Mutations of a minibinder against a phage integrase central domain-containing protein

The binder covered a largely helical surface, together with adjoining loops and the C-terminal tail, on a phage integrase central domain-containing protein from Enterobacterales.

Target sequence: MAQQRATEKTARSPEKCFKSVALDWHQNNRIWSENHAVRLLASMNNHIFPVLGHLSITELKTHHFTALLKGTEAKGLLEVASRTRQHLCNIIRHAVHQGLIEITRY

Starting binder, 74 residues: SDEEFFARIAELAKTDPKEAFRQLGIRAEAGDNKAIDKIFGFLDTPEMQKVSDANPEEGNQLLLYMFYLAAENQ

Predicted structure:
């Protein structure tokens, strides 16, 4: 069942979904220790990808992020919420720097 | 003063939330950590939710811009 859902999401929009961008970011950071890289990926699998991973970057809404961060805070995981916010910021910056998305400046 | 600025932004957000967001963004772009923290809270307001509901593509772009600004000024 999980394999079928992941396959369907990958087949429909694999290069532009949030998980694909986050994994590209993760793979492109060569300065991390192996232990840090493993822990970071596990954190994304546990806290980010279940909520955001299948969504296209251009379909993300404010409520996706606020629900994720407030849900983590409500569980008493304030340090996880803070790190999650930082990871989200870095993933978006990576996507912009790699030309995967464009942003409108206001 | 900072307190006066953020008080004006809170009032402006009630009538012109996109302009309030833009002014917060200017401070955040200059590296003001209080403005950066306020932007995350601002997205959770009913006023910004209305902006996003009325124009989902604009809401997405505001969100991406906010995360980009935060990353650039950490």
């Amino acid at each position: 069942m999980a394999q079928q859902r992941a396959t369907e999401k990958t087949a429909r929009s694999p290069e532009k979904c949030f998980k694909s961008v986050a994994l590209d970011w993760h793979q492109n950071n060569r300065i991390w220790s192996e232990n840090h890289a493993v822990r970071l990926l596990a954190s994304m699998n546990n806290h980010i990808f279940p909520v955001l991973g299948h969504l296209s970057i251009t379909e993300l809404k404010t409520h996706h992020f606020t629900a994720l961060l407030k849900g983590t805070e409500a569980k008493g995981l304030l340090e996880v919420a803070s790190r999650t916010r930082q990871h989200l910021c870095n993933i978006i910056r990576h996507a912009v720097h790699q030309g995967l998305i464009e942003i409108t400046r206001y | 003063s900072d307190e006066e600025f953020f008080a004006r932004i809170a009032e402006l957000a009630k009538t012109d939330p996109k302009e309030a967001f833009r002014q917060l963004g200017i401070r955040a772009e200059a590296g003001d950590n209080k403005a950066i923290d306020k932007i995350f809270g601002f997205l959770d307001t009913p006023e910004m939710q209305k902006v996003s509901d009325a124009n989902p593509e604009e809401g997405n772009q505001l969100l991406l811009y906010m995360f980009y600004l935060a990353a650039e000024n950490q």

Binder helix 5 supplied most of the interface, flanked by helices 2 and 3. All structures and binding outcomes were computed, not measured. Each mutant was built on the best design so far, called the reference, and its mutations were kept only where stated.

(1) Phe40 to Gln changed a helix 3 residue that lay against target Arg85. Relative to the reference, it was predicted to disfavor complex formation. Gln40 only grazed Arg85, and binder Asp37 lost its salt bridge to that arginine. A polar amide probably could not replace the ring's hydrophobic surface.

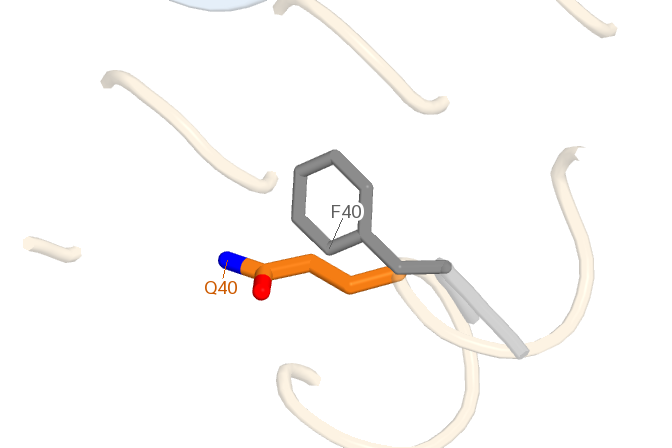
Phe40 to Gln, with the old side chain gray and the new one orange; target residues, otherwise blue, are too distant to appear. The close-ups each come from a single predicted structure, whose polar contacts are dashed; a bond that most other predictions lack is treated as absent in the text.

(2) Phe40 to Trp and Leu62 to Ile altered contacts with target Arg85 and Tyr106, respectively. Predicted binding was on par with the reference. Trp40 reached target Phe65 and Cys89 as well as Arg85, while Ile62 nearly lost Tyr106. Gains and losses may have offset each other.

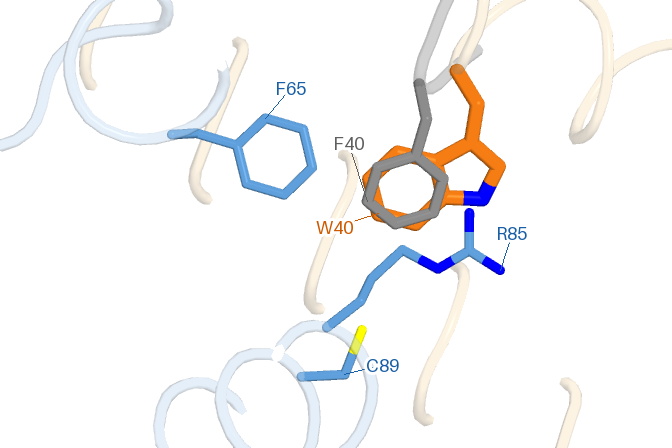
Phe40 to Trp beside target Phe65, Arg85 and Cys89.

(3) Leu63 to Asp replaced a helix 5 side chain nestled among target Leu60, Lys61, Thr62 and Phe65. The model suggested far lower affinity. No reliable bound arrangement emerged, plausibly because burying a carboxylate in place of leucine carries a high desolvation cost.

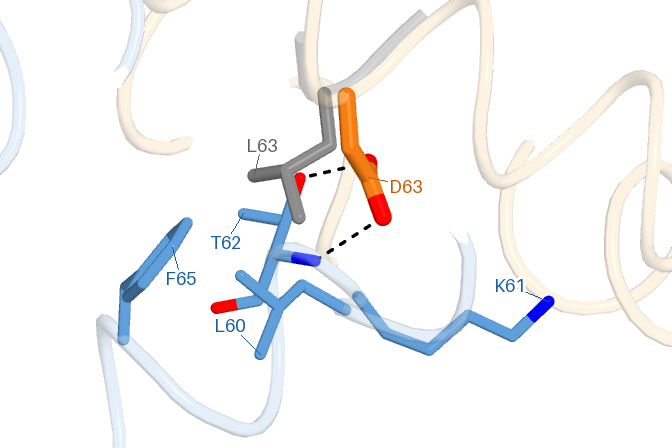
Leu63 to Asp with target Leu60, Lys61, Thr62 and Phe65.

(4) Gly59 to Asp and Phe67 to Met both lay in helix 5. Gly59 had no persistent contact, whereas Phe67 met target Phe65, Leu88, Cys89 and Ile92. The pair was predicted to favor complex formation strongly, and this mutant became the reference. Asp59 touched target Lys61 and hydrogen-bonded to the backbone and side chain of Thr62, while Met67 added target Leu60 to the ring's former partners. Aspartate suits the start of a helix, where Thr62 sat, and flexible methionine can adapt to a hydrophobic pocket, so either could have contributed.

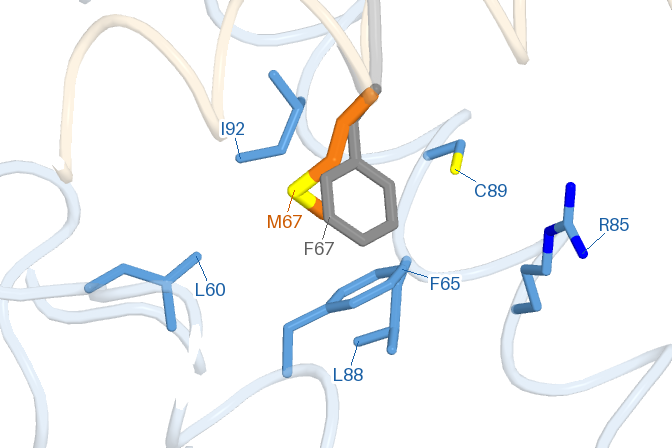
Phe67 to Met among target Leu60, Phe65, Leu88, Cys89 and Ile92.

(5) Glu3 to Pro in helix 1 and Glu57 to Lys in helix 5 changed residues without lasting target contacts. Computed binding matched the reference. Neither replacement engaged the target, which probably explained the tolerance, although binder Leu43 gained contact with target Phe65.

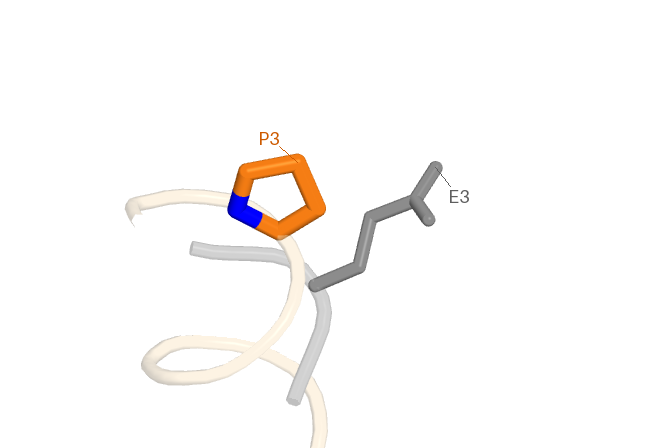
Glu3 to Pro, with no target residue nearby.

(6) Gln49 to Arg changed a helix 4 residue that had no stable partner on the target in the reference. The model left affinity where it was. Arg49 merely brushed target His63, apparently too lightly to matter.

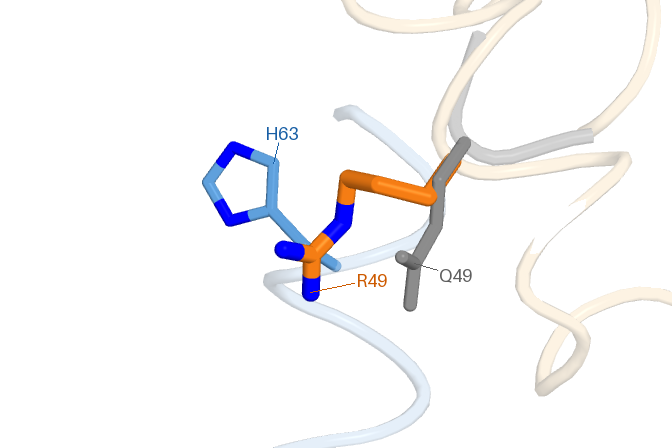
Gln49 to Arg near target His63.

(7) Met67 to Phe restored the original ring in the pocket formed by target Leu60, Phe65, Leu88, Cys89 and Ile92. The reversal was predicted to disfavor complex formation. Phe67 kept all these partners except Leu60. This isolated a contribution from methionine, likely its ability to reach that leucine.

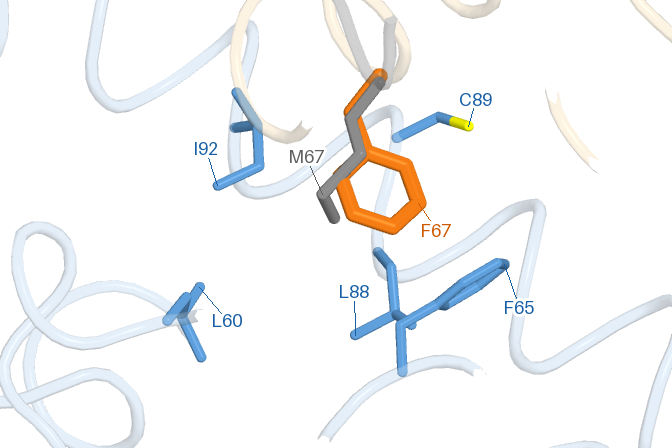
Met67 to Phe among target Leu60, Phe65, Leu88, Cys89 and Ile92.

(8) Glu3 to Pro, away from the interface, was next made alone. Modelled binding was comparable to the reference. Pro3 likewise formed no lasting contact, and proline is often tolerated near the beginning of a helix.

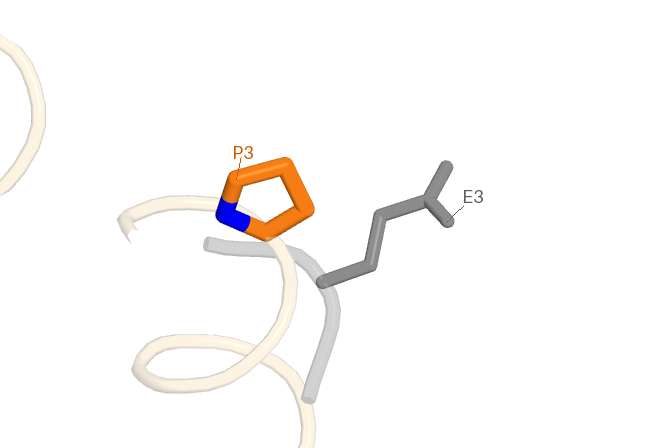
Glu3 to Pro, with no target residue within drawing range.

(9) Phe40 to Leu and Asp59 to Gly removed a ring touching target Phe65 and Arg85 and a carboxylate hydrogen-bonded to target Thr62. Predicted complex formation was essentially unaffected. Leu40 skimmed target Arg85, Gln86 and Cys89, and Gly59 hardly reached Thr62. Binder Asp44 switched its salt bridge from target Lys70 to Arg85, so a rearrangement may have compensated.

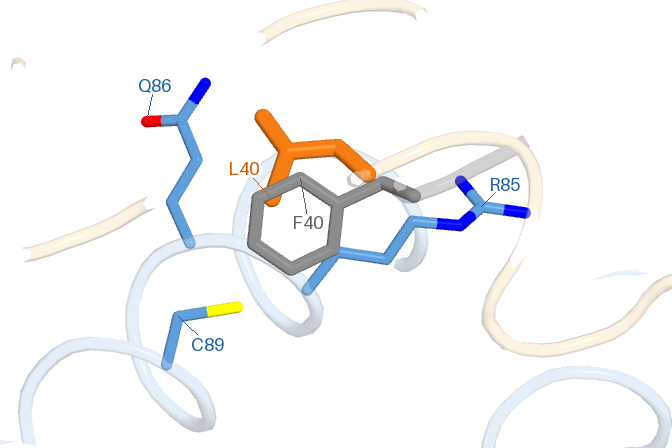
Phe40 to Leu near target Arg85, Gln86 and Cys89.

(10) Phe40 to Tyr added a hydroxyl to the ring resting on target Phe65 and Arg85. Expected binding remained level with the reference. Tyr40 retained both contacts, suggesting that the hydroxyl changed little.

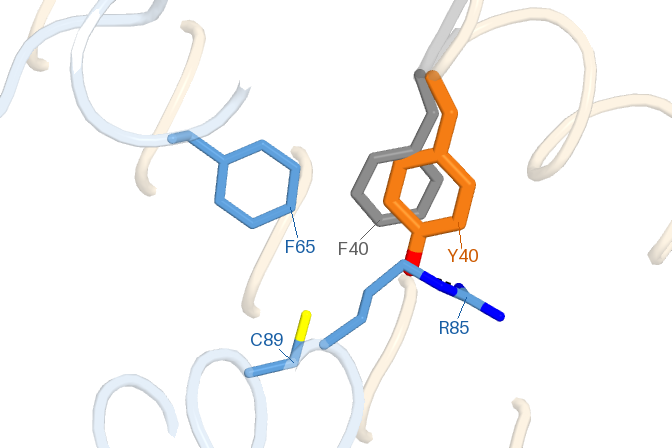
Phe40 to Tyr beside target Phe65, Arg85 and Cys89.

(11) Leu64 to Phe enlarged a helix 5 residue that contacted target Ile57, Ile92 and Ile101. The model suggested lower affinity than before. Phe64 exchanged Ile57 for target Leu60, and binder Asn60 lost its hydrogen bond to the Ile57 backbone. The ring probably fitted this space poorly and disturbed its neighbors.

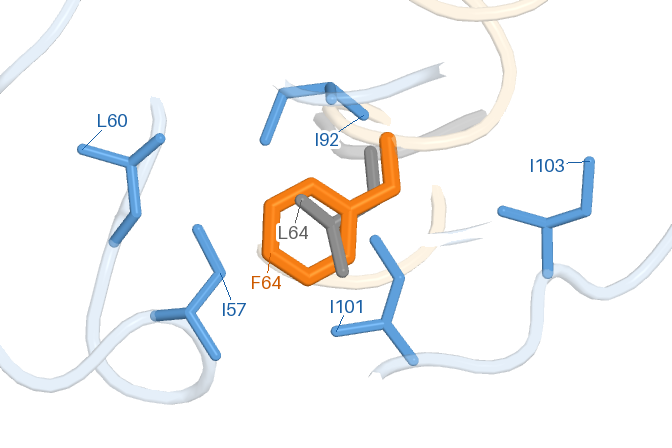
Leu64 to Phe among target Ile57, Leu60, Ile92 and Ile101.

(12) Tyr68 to Trp changed a helix 5 ring that lay across target Arg93, Val96, Ile103 and Arg105 and hydrogen-bonded to the last. Complex formation appeared unaffected in the prediction. Trp68 preserved the packing without the hydrogen bond, implying that aromatic surface mattered more than the hydroxyl.

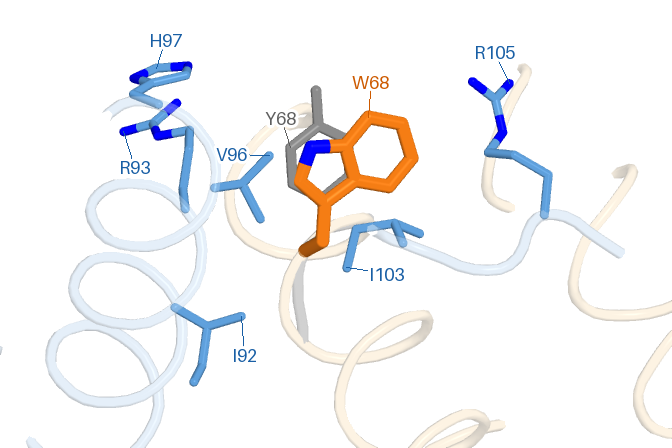
Tyr68 to Trp with target Arg93, Val96, Ile103 and Arg105.

(13) Leu63 to Val and Met67 to Arg altered residues that both contacted target Leu60 and Phe65. Predicted binding was far worse than that of the reference. The binder could not be placed with confidence. A shortened side chain, a charge in the hydrophobic pocket, or both may have been responsible.

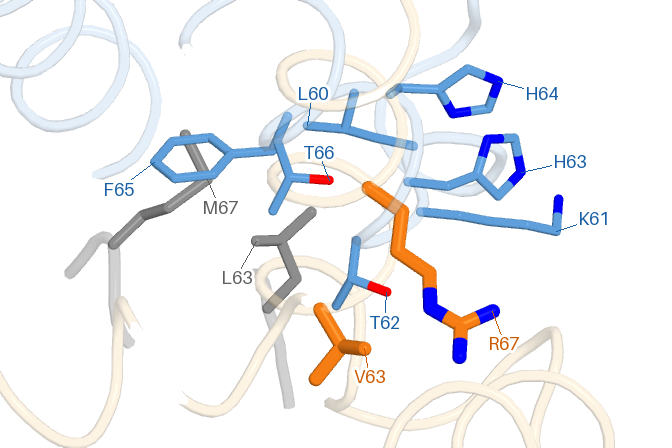
Leu63 to Val and Met67 to Arg with target residues Leu60 through Thr66.

(14) Met67 to Glu replaced the side chain enclosed by target Leu60, Phe65, Leu88, Cys89 and Ile92. Modelled affinity fell sharply. No dependable complex was obtained, probably because these nonpolar walls offered nothing to stabilize a charge.

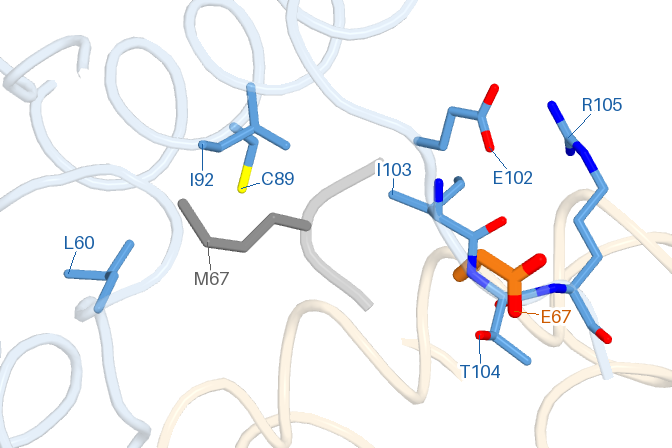
Met67 to Glu with target residues including Leu60, Cys89 and Ile92.

(15) Asn60 to Glu changed a helix 5 residue that hydrogen-bonded to the target backbone at Ile57, Thr58 and Leu60. It was predicted to favor complex formation greatly, and the mutant became the reference. Glu60 lost those bonds and kept only its packing against Thr58. Elsewhere, binder Ile26 reached target Tyr106, binder Phe40 shifted from target Arg85 toward Thr62, and binder Asp44 hydrogen-bonded to target Thr66. The binder may have settled differently, but the local contacts did not explain the gain.

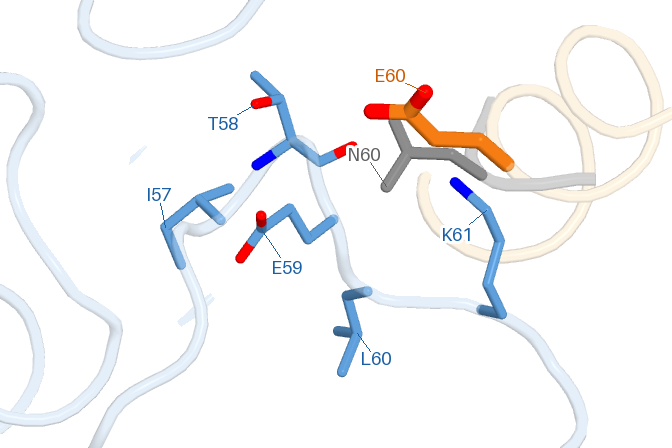
Asn60 to Glu beside target residues Ile57 through Lys61.

(16) Phe40 to Asp removed a ring that now rested on target Thr62, Phe65 and Thr66. Computed binding was much poorer than that of the reference. Asp40 formed a salt bridge with target Arg85, but binder Asp37 lost its own, and binder Leu43 left target Thr62. The new ion pair apparently could not substitute for hydrophobic packing.

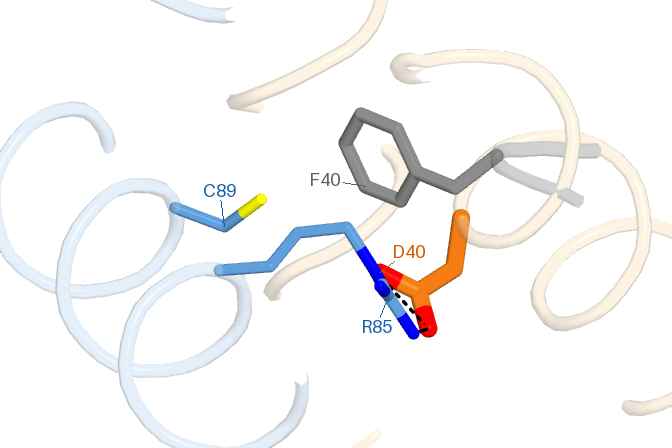
Phe40 to Asp near target Arg85 and Cys89.

(17) Gly25 to Val and Asp59 to Asn changed a helix 2 residue grazing target Tyr106 and the hydrogen-bonding partner of target Thr62. The model suggested much lower affinity. Val25 still only grazed Tyr106, Asn59 lost the hydrogen bonds, and binder Ile26 separated from Tyr106. Valine's bulk or the missing carboxylate could have shifted the binder. Neither was isolated, and mutant 9 had tolerated losing Asp59 in another background.

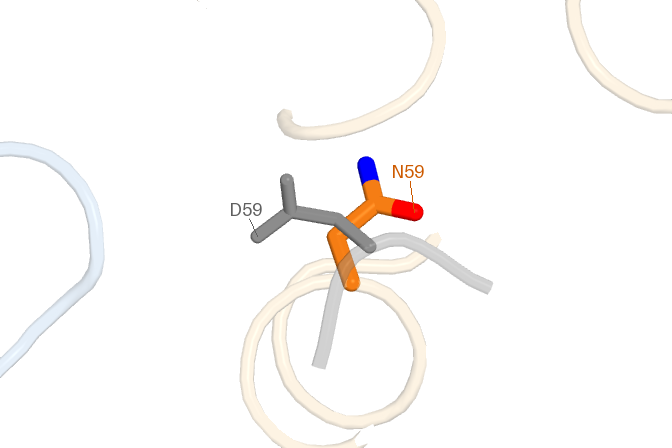
Asp59 to Asn, with no target residue close enough to show.

The best design was mutant 15, which carried Gly59 to Asp, Asn60 to Glu and Phe67 to Met. It was predicted to bind far better than the start, with a confidently modelled interface.

Final sequence: SDEEFFARIAELAKTDPKEAFRQLGIRAEAGDNKAIDKIFGFLDTPEMQKVSDANPEEDEQLLLYMMYLAAENQ

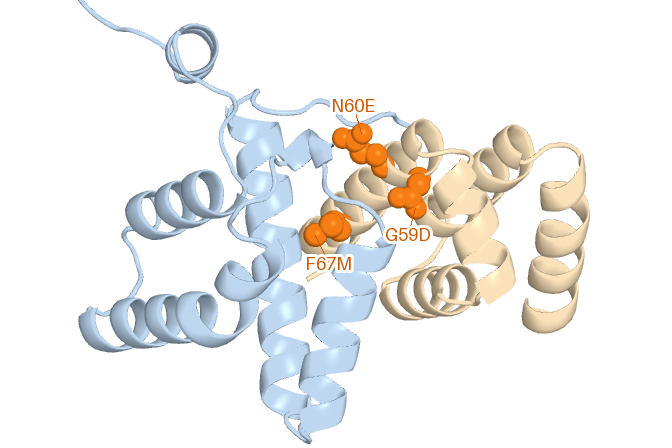
The final complex, with the target pale blue, the binder pale orange and side chains that differ from the start as orange spheres.

Overall, the predictions favored a hydrophobic face on binder helix 5, with Leu63, Leu64 and Met67 covering the target patch around Leu60, Phe65 and Ile92. Beside it they favored Glu60 and, less certainly, Asp59 paired with target Thr62. Binder position 68 accepted Tyr or Trp. Position 40 suited a sizeable hydrophobic or aromatic side chain: Phe or Tyr, or, in double mutants, Trp or Leu. The changes at binder positions 3, 49 and 57 offered no predicted benefit. The predictions argued against Asp at 63, charge at 67, Phe at 64 or 67, and Gln or Asp at 40.